# Fitting an antibody to a winged helix-turn-helix domain

How does an antibody grip a surface that mixes exposed hydrocarbon, small polar groups and charges? It must cover the greasy parts without stranding the polar ones away from water. That is the problem at this site, which spans helices, strands and loops of an archaeal ArnR1-like winged helix-turn-helix domain-containing protein.

Target: MDIYSEILEALKRRGPTKITRVSYAVGLPVDRIKRFLTDLSSFGLVRILTGEDTSYSITHRGIEFLEAYWKLAGFLKFIGEKTTLERDSGEL

Starting antibody Fv: VH: QVQLQQSGPRLVRPSQTLSLTCAISGDSVTSSGAFWNWIRQSPSRGLEWLGYTAYYSKWYNDYAVSVKSRITVNPDTSRNQFTLQLNSVTPEDTALYYCARNYDNDGLDYWGQGTLVTVSS VL: QSALTQPASVSGSPGQSITISCTGTSSDIGRGNFVSWYQQHPDKAPKVLLYYVSRRPSGVSSRFSGSKSGNTASLTISGLQAEDQADYHCSSPGGNPRWVFGGGTKLTVL

The two are predicted to dock like this:
């Protein structure tokens, strides 16, 4: 989940990006990045731009996914903070 | 309202170049996420995707394997249009030609009106 | 090359439900959720009915629904009406913007 989001954030920031630059930006080997990009493409979160060279770009659904991801992450952090507060106070 | 308006000749002789134009209104040929496609339709082959042009900081083009050696799809930003050039045509290229847009991986949501092109002596 | 397989024709009576199948491979329909459906009336350009298997664009009737199982996608038209008589095409771009289409299905409303 975090790796998918890291790849999508890199693509959102950079625009269309070749796999070697995605590998460098995320800090994972090309073989691993290729597997994640294949998944993201099959989910509709990444589009493949073909021709002379191959580039990967985030889709509008990929941007929506990131927005939902960060909303959920914020909600889970809030739940975690509330759970920690309840545990620390000893009331729950 | 996005509209795609096609123009170009309807009769082309074998071995010549088929050239069609698709004018865009309500959107830009350089819109991020937009793919500008050419698709043709014939009774024997049905709908057949031919190629696209798309702008993402630079121009990207891709073409169907069946026509890749003969096809070019070119944008024209000054006129907000894109063109199809298909070289060395034969009667097998007789078809109803459409331009169409898709956004990202979404379906082809806007289509031109169609141009019936006949390749005949 | 590998076209998606659709029945050549289907028919139904007003008010009935009909389903049009679209069968591909693990490389297109089976790969992801990129199935789209187009309605084409005589002498008109195709019009998108569904994309991402089942998502309807604004202005498309909820009588049109879609599903996918394995390598087969389905378009279902409920409450069949005379104006539904048209050709129907499925497509799948296979994970990039290269479009692959079915052969089309002629729907006759009896």
């Amino acid at each position: 989940m975090d790796i998918y989001s890291e790849i999508l954030e890199a693509l959102k920031r950079r625009g269309p990006t070749k796999i070697t630059r995605v590998s460098y930006a995320v800090g994972l080997p090309v073989d691993r990045i290729k597997r994640f990009l294949t998944d993201l493409s099959s989910f509709g979160l990444v589009r493949i731009l073909t021709g002379e060279d191959t580039s990967y770009s985030i889709t509008h659904r990929g941007i929506e996914f990131l927005e939902a991801y960060w909303k959920l992450a914020g909600f889970l952090k809030f739940i975690g903070e509330k759970t920690t507060l309840e545990r620390d106070s000893g009331e729950l | 309202q996005v509209q795609l308006q096609q123009s170009g000749p309807r009769l082309v002789r074998p071995s010549q170049t088929l050239s069609l134009t698709c004018a865009i209104s309500g959107d830009s040929v350089t819109s991020s996420g937009a793919f500008w496609n050419w698709i043709r339709q014939s009774p024997s082959r049905g709908l057949e995707w031919l190629g696209y042009t798309a702008y993402y900081s630079k121009w990207y083009n891709d073409y169907a394997v069946s026509v890749k050696s003969r096809i070019t799809v070119n944008p024209d930003t000054s006129r907000n249009q894109f063109t199809l050039q298909l070289n060395s045509v034969t009667p097998e290229d007789t078809a109803l030609y459409y331009c169409a847009r898709n956004y990202d991986n979404d379906g082809l949501d806007y289509w031109g009106q169609g141009t019936l092109v006949t390749v005949s002596s | 090359q590998s076209a998606l397989t659709q029945p050549a024709s289907v028919s139904g009576s007003p008010g009935q439900s009909i389903t049009i199948s679209c069968t591909g491979t693990s490389s297109d329909i089976g790969r992801g959720n990129f199935v789209s459906w187009y309605q084409q009336h005589p002498d008109k350009a195709p019009k998108v009915l569904l994309y991402y298997v089942s998502r309807r664009p604004s202005g498309v009737s909820s009588r049109f629904s879609g599903s996918k199982s394995g390598n087969t996608a389905s378009l279902t038209i409920s409450g069949l009406q005379a104006e539904d008589q048209a050709d129907y095409h499925c497509s799948s771009p296979g994970g990039n913007p290269r479009w692959v289409f079915g052969g089309g299905t002629k729907l006759t409303v009896l």

All structures and outcomes here are computed, and none is measured in a laboratory. H: and L: mark the antibody's heavy and light chains, each numbered sequentially, while target residues have no prefix. Each variant is compared with the parent sequence, the best design up to that point.

## H:Asp104Tyr, L:Gly32Ala and L:Arg55Phe

What happens when two charged loop residues become aromatic and a glycine acquires a methyl group?

Prediction: A large loss. In the parent sequence, H:Asp104 forms a salt bridge with Arg47 and hydrogen-bonds to His60, L:Gly32 grazes Ser42, and L:Arg55 lies near Arg61. The variant cannot be placed reliably on the target, and no single edit can be blamed.

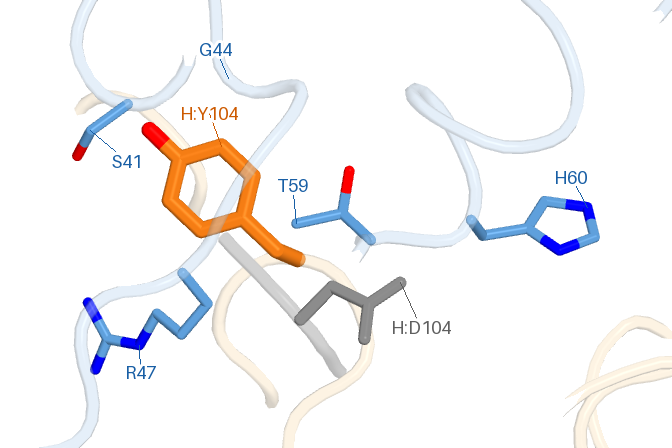
H:Asp104Tyr near Arg47, Thr59 and His60, with the old side chain gray, the new one orange and target residues blue. Each close-up shows one of several predicted models, with close polar atoms joined by dashes; some don't hold up in repeat predictions, and the text doesn't count them.

## L:Arg55Trp

Does this CDR-L2 position prefer a large ring to a positive charge?

Prediction: No, the result is a loss. Tryptophan removes the like-charge pairing with Arg61 but only brushes that residue. Any relief from repulsion apparently fails to compensate for the bulky ring.

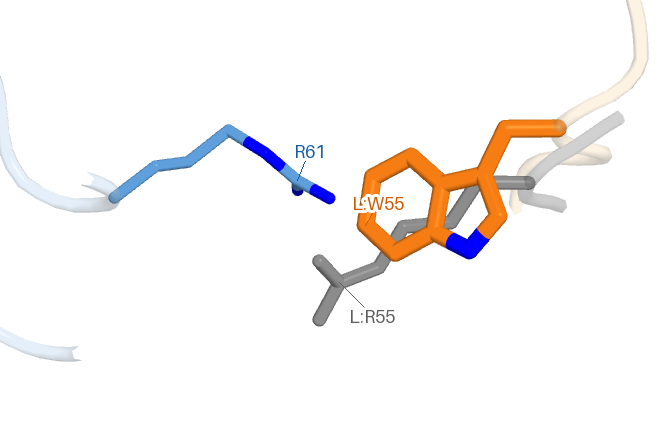
L:Arg55Trp beside target Arg61.

## H:Phe35Trp, L:Arg31Leu and L:Gly95Asn

How do a bigger CDR-H1 ring, a CDR-L1 leucine and a CDR-L3 amide fare together?

Prediction: Little changes, and the parent sequence stays. H:Trp35 rests against Arg47 and Leu49 as phenylalanine does, while both light-chain positions remain marginal to the interface.

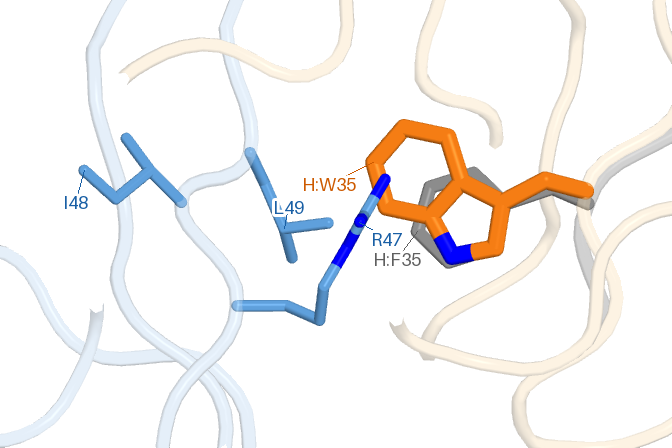
H:Phe35Trp with target Arg47, Ile48 and Leu49.

## L:Pro97Gly

What follows when rigid proline gives way to flexible glycine in CDR-L3?

Prediction: A gain, and the edit is carried forward. Trading a faint contact with Ile48 for one with Arg47 explains little. A freer backbone may help the loop settle against this target strand.

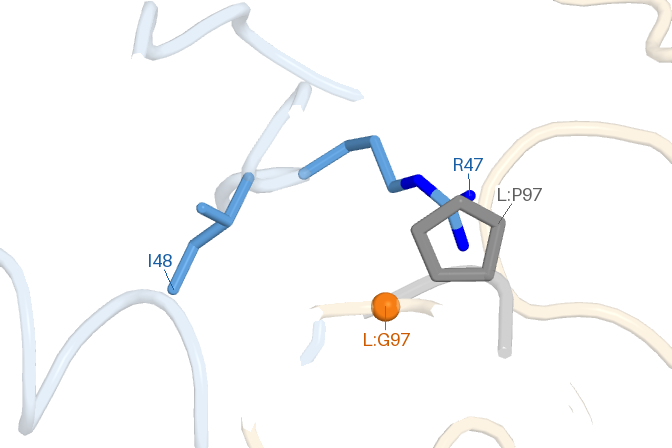
L:Pro97Gly near target Arg47 and Ile48.

## L:Arg55Lys

Does the kind of positive side chain matter in CDR-L2?

Prediction: There is no clear change, so arginine stays. Arginine only skims Arg61 in this parent sequence, and lysine still puts a positive charge close to it.

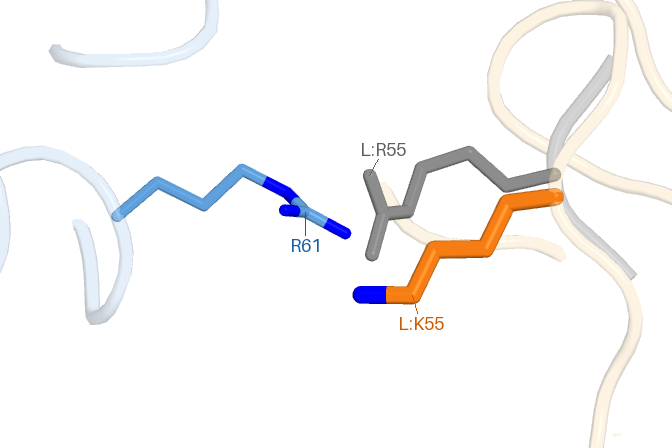
L:Arg55Lys beside target Arg61.

## H:Phe35Tyr

What does one added hydroxyl do in CDR-H1?

Prediction: It brings a large loss. The ring still lies against Arg47 and Leu49, although L:Phe34 loses contact with Ser41. The hydroxyl may be costly to accommodate, but the contacts hardly account for so large an effect.

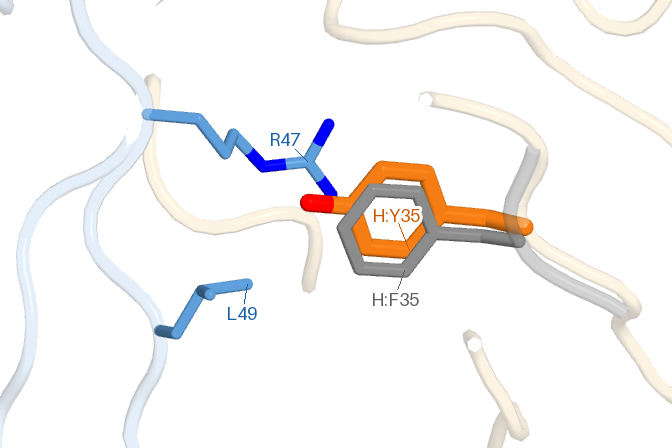
H:Phe35Tyr with target Arg47 and Leu49.

## H:Ala34Leu

How does a larger aliphatic side chain fare one position earlier?

Prediction: This is a gain, and leucine joins the parent sequence. Neither residue touches the target consistently, but H:Tyr103 now packs against His60 and H:Asp106 hydrogen-bonds to it. Leucine may act indirectly by positioning CDR-H3.

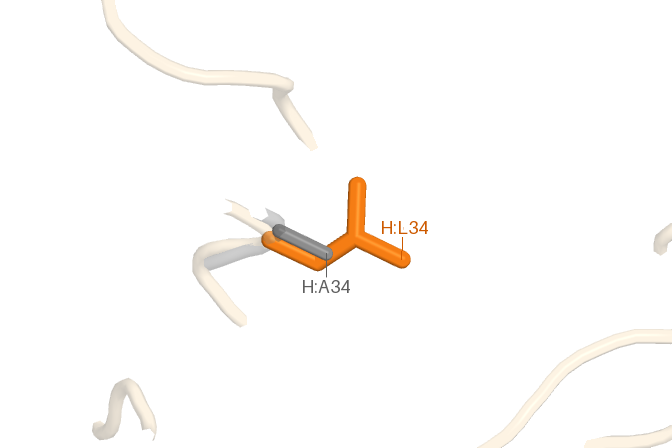
H:Ala34Leu, with no target residue close enough to draw.

## L:Asn96Thr

Can threonine stand in for asparagine in CDR-L3?

Prediction: Yes, with a neutral result, and the edit is not kept. Both residues sit against Ile48 and hydrogen-bond to Arg47 through their backbone, which plausibly explains the tolerance.

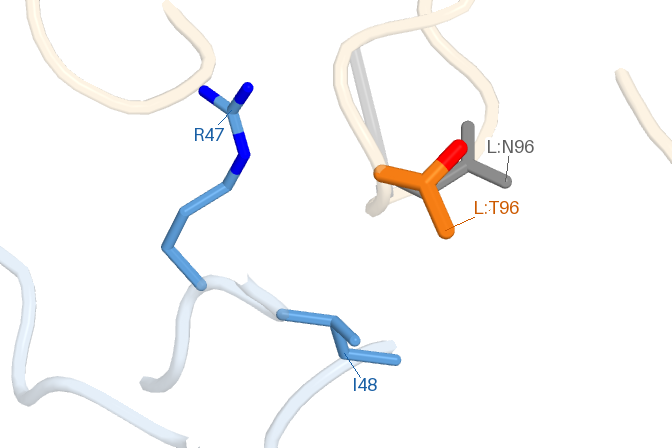
L:Asn96Thr alongside target Arg47 and Ile48.

## H:Tyr60His

What comes of a smaller, more polar ring in CDR-H2?

Prediction: Neither gain nor loss emerges, so tyrosine remains. Tyrosine covers Pro16 and Leu49, whereas histidine keeps only Leu49. This position's contact with Pro16 seems dispensable.

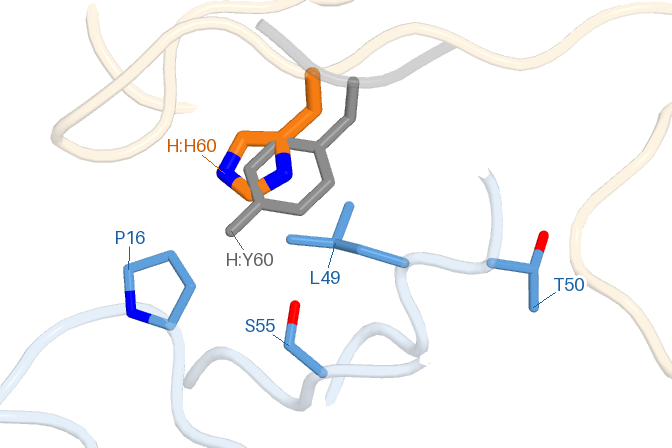
H:Tyr60His near target Pro16, Leu49, Thr50 and Ser55.

## H:Tyr103Asp

How does CDR-H3 respond when a short acid replaces a ring?

Prediction: With a large loss. Packing against His60 gives way to a backbone hydrogen bond with Arg47. Meanwhile, H:Asp104 and L:Asn96 lose their backbone bonds to Arg47, and H:Asp106 loses its bond to His60, suggesting a disturbance across neighbouring loops.

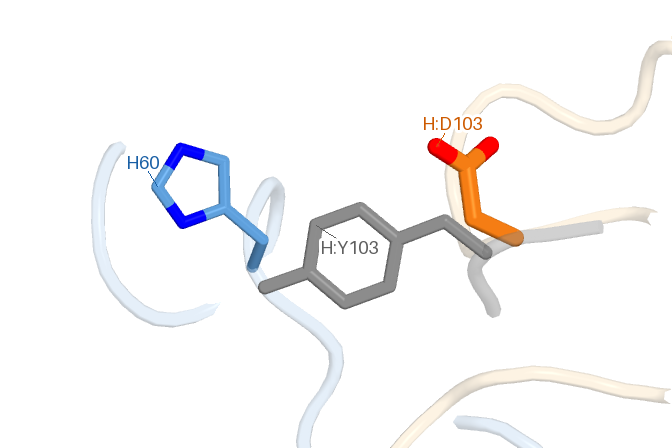
H:Tyr103Asp beside target His60.

## H:Phe35Leu

Does this CDR-H1 side chain need to be aromatic?

Prediction: Apparently not, since the variant is level with the parent sequence, which is retained. Leucine keeps the Arg47 contact but lets go of Leu49, and L:Asn96 loses its backbone bond to Arg47. A smaller hydrophobic group seems sufficient.

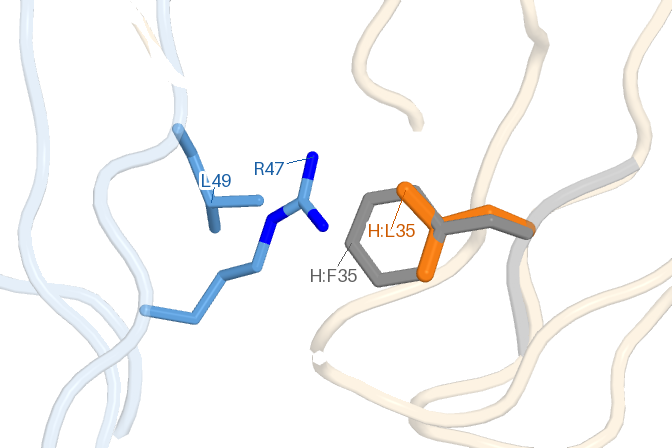
H:Phe35Leu with target Arg47 and Leu49.

## H:Phe35Tyr alongside H:Leu34

How does tyrosine fare with leucine now next door?

Prediction: It gives a loss. Tyrosine adds a hydrogen bond to Arg47, and H:Asp104 adds one to His60. However, the ring leaves Leu49, H:Tyr56 leaves Pro16, and L:Asn96 loses its backbone bond to Arg47. New hydrogen bonds may not repay the rearrangement that accompanies them.

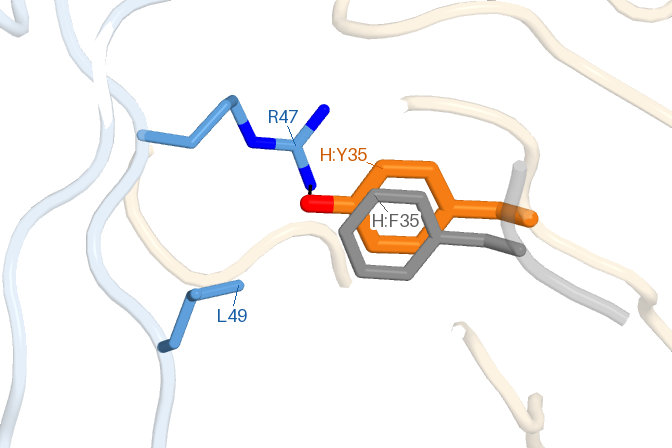
H:Phe35Tyr near target Arg47 and Leu49.

## L:Asn33Ser

What does a smaller polar residue do in CDR-L1?

Prediction: It makes no appreciable difference and is set aside. Asparagine grazes Ser42, and serine grazes Ser42 and Phe43, so neither appears to contribute much.

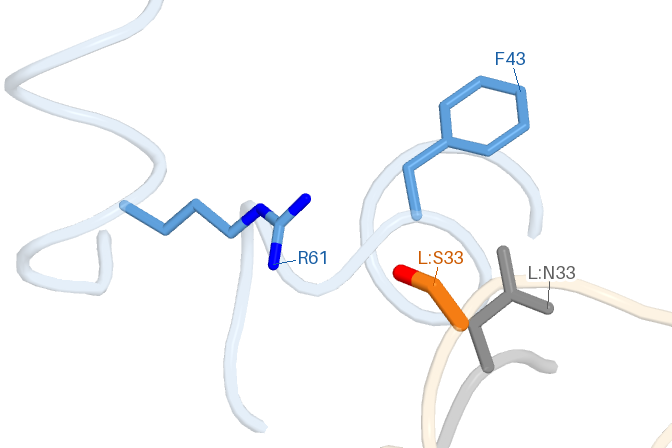
L:Asn33Ser with target Phe43 and Arg61.

## H:Tyr103Glu, L:Asn33Tyr and L:Arg98Lys

What if CDR-H3 takes a glutamate, CDR-L1 a ring and CDR-L3 a lysine?

Prediction: Together they yield a gain, and all three are carried forward. H:Glu103 preserves the packing against His60, L:Tyr33 turns a glancing contact into packing against Ser41 and Ser42, and L:Lys98 just reaches Thr50. Nearby, L:Phe34 now meets Phe43. Better coverage of the target helix is a plausible cause, though this variant isolates no edit.

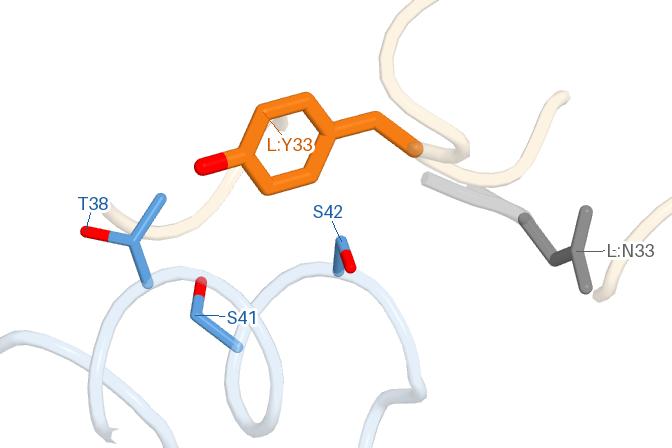
L:Asn33Tyr near target Thr38, Ser41 and Ser42, with the old binder laid onto the new pose.

## H:Glu103Tyr

What happens when only the heavy-chain edit is reversed?

Prediction: The outcome is essentially unchanged, and glutamate stays. Both side chains lie against His60. The preceding gain therefore probably comes from one or both light-chain edits.

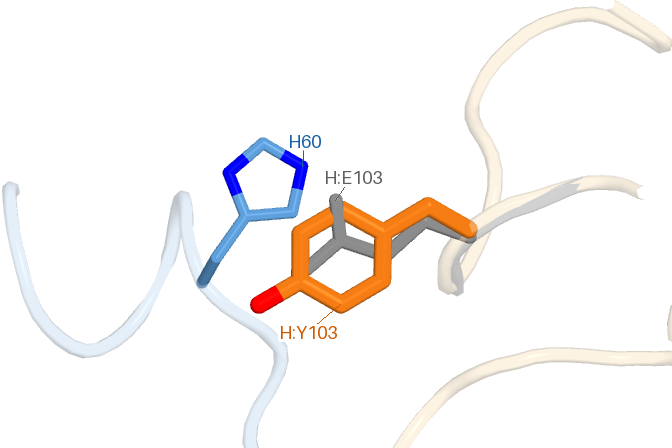
H:Glu103Tyr beside target His60.

## H:Asp104Val

Can a branched hydrocarbon replace this CDR-H3 acid?

Prediction: No, a large loss follows. Aspartate nestles against Thr59 and His60, hydrogen-bonds to the His60 backbone, and uses its own backbone to bond with Arg47. With valine, no dependable complex is modelled, perhaps because its side chain cannot accept a hydrogen bond.

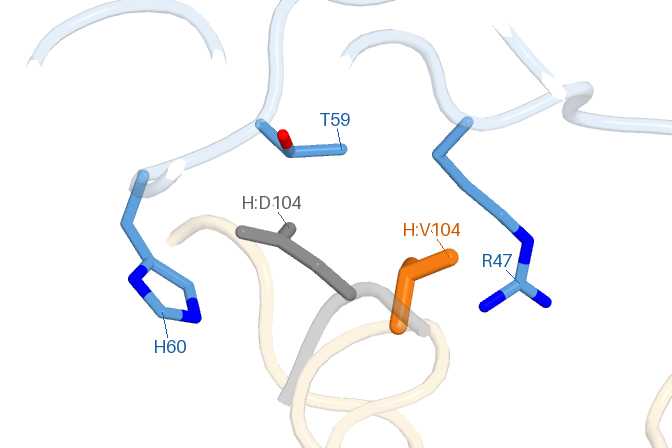
H:Asp104Val near target Arg47, Thr59 and His60, with the variant laid onto the earlier design's pose.

## H:Glu103Asp

How much does one methylene matter when the charge is preserved?

Prediction: Removing it causes a large loss. Glutamate packs against His60, whereas the aspartate variant has no trustworthy placement. Since tyrosine and glutamate both serve here, reach and packing surface probably matter more than charge.

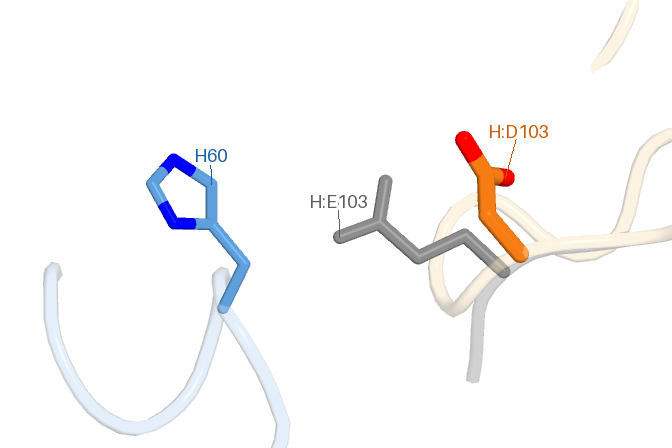
H:Glu103Asp beside target His60.

## H:Tyr52Phe, L:Tyr33Phe and L:Gly95Tyr

What results from removing hydroxyls in CDR-H2 and CDR-L1 while adding a ring to CDR-L3?

Prediction: The combination is a loss. H:Phe52 retains only the Arg47 contact among tyrosine's faint ones, and L:Phe33 keeps Ser42 but not Ser41. L:Tyr95 lacks glycine's backbone-to-backbone hydrogen bond with Ile48. Elsewhere, L:Asn96 loses its bond to Arg47, and packing is lost at Gly51 and His60. Each edit's share is unresolved.

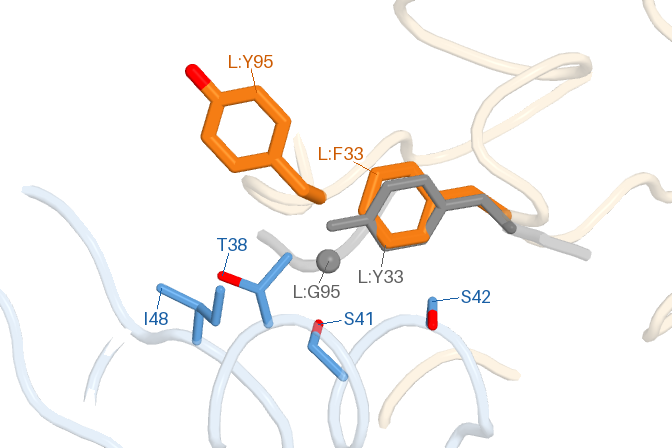
L:Tyr33Phe and L:Gly95Tyr with target Thr38, Ser41, Ser42 and Ile48.

## The resulting design

The best design carries H:Ala34Leu, H:Tyr103Glu, L:Asn33Tyr, L:Pro97Gly and L:Arg98Lys. It shows a large predicted gain over the start, with a confidently modelled interface.

Final sequence: VH: QVQLQQSGPRLVRPSQTLSLTCAISGDSVTSSGLFWNWIRQSPSRGLEWLGYTAYYSKWYNDYAVSVKSRITVNPDTSRNQFTLQLNSVTPEDTALYYCARNEDNDGLDYWGQGTLVTVSS VL: QSALTQPASVSGSPGQSITISCTGTSSDIGRGYFVSWYQQHPDKAPKVLLYYVSRRPSGVSSRFSGSKSGNTASLTISGLQAEDQADYHCSSPGGNGKWVFGGGTKLTVL

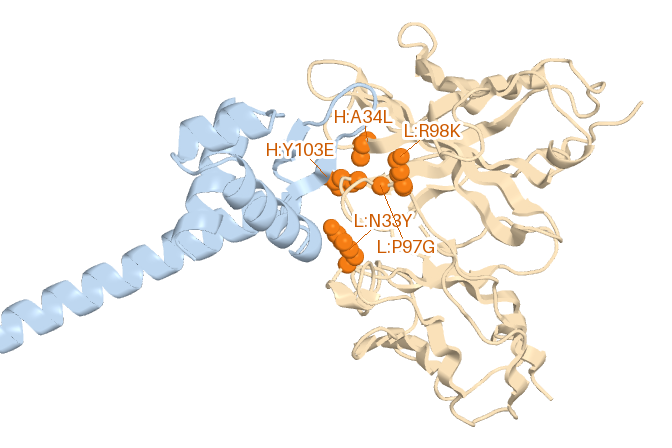
The whole final complex, with the target pale blue, the binder pale orange and side chains that differ from the start as orange spheres.

## What this target wants from a binder

Around target His60, the predictions favor keeping H:Asp104 and placing glutamate or tyrosine at H:103. H:Asp106 adds a hydrogen bond to His60, and H:Asn105 adds one to the Val46 backbone.

Over Arg47 and Leu49, they favor a hydrophobic side chain at H:35: phenylalanine, leucine or possibly tryptophan. H:Tyr56 and H:Tyr60 cover Pro16 and Leu49, while framework residue H:Asp62 hydrogen-bonds to Thr50. L:Gly95 and L:Asn96 hold the target strand through their backbones. Glycine at L:97 and leucine at H:34 are favored despite little direct contact.

Along the helix from Asp39 to Phe43, the favored design pairs L:Arg31 with Asp39 and lays down the rings of L:Tyr33 and L:Phe34, although their individual contributions are untested.

The predictions argue against tyrosine at H:35, aspartate at H:103, valine at H:104 and tryptophan at L:55. At this site, even one hydroxyl more or one methylene fewer can bring a large predicted loss.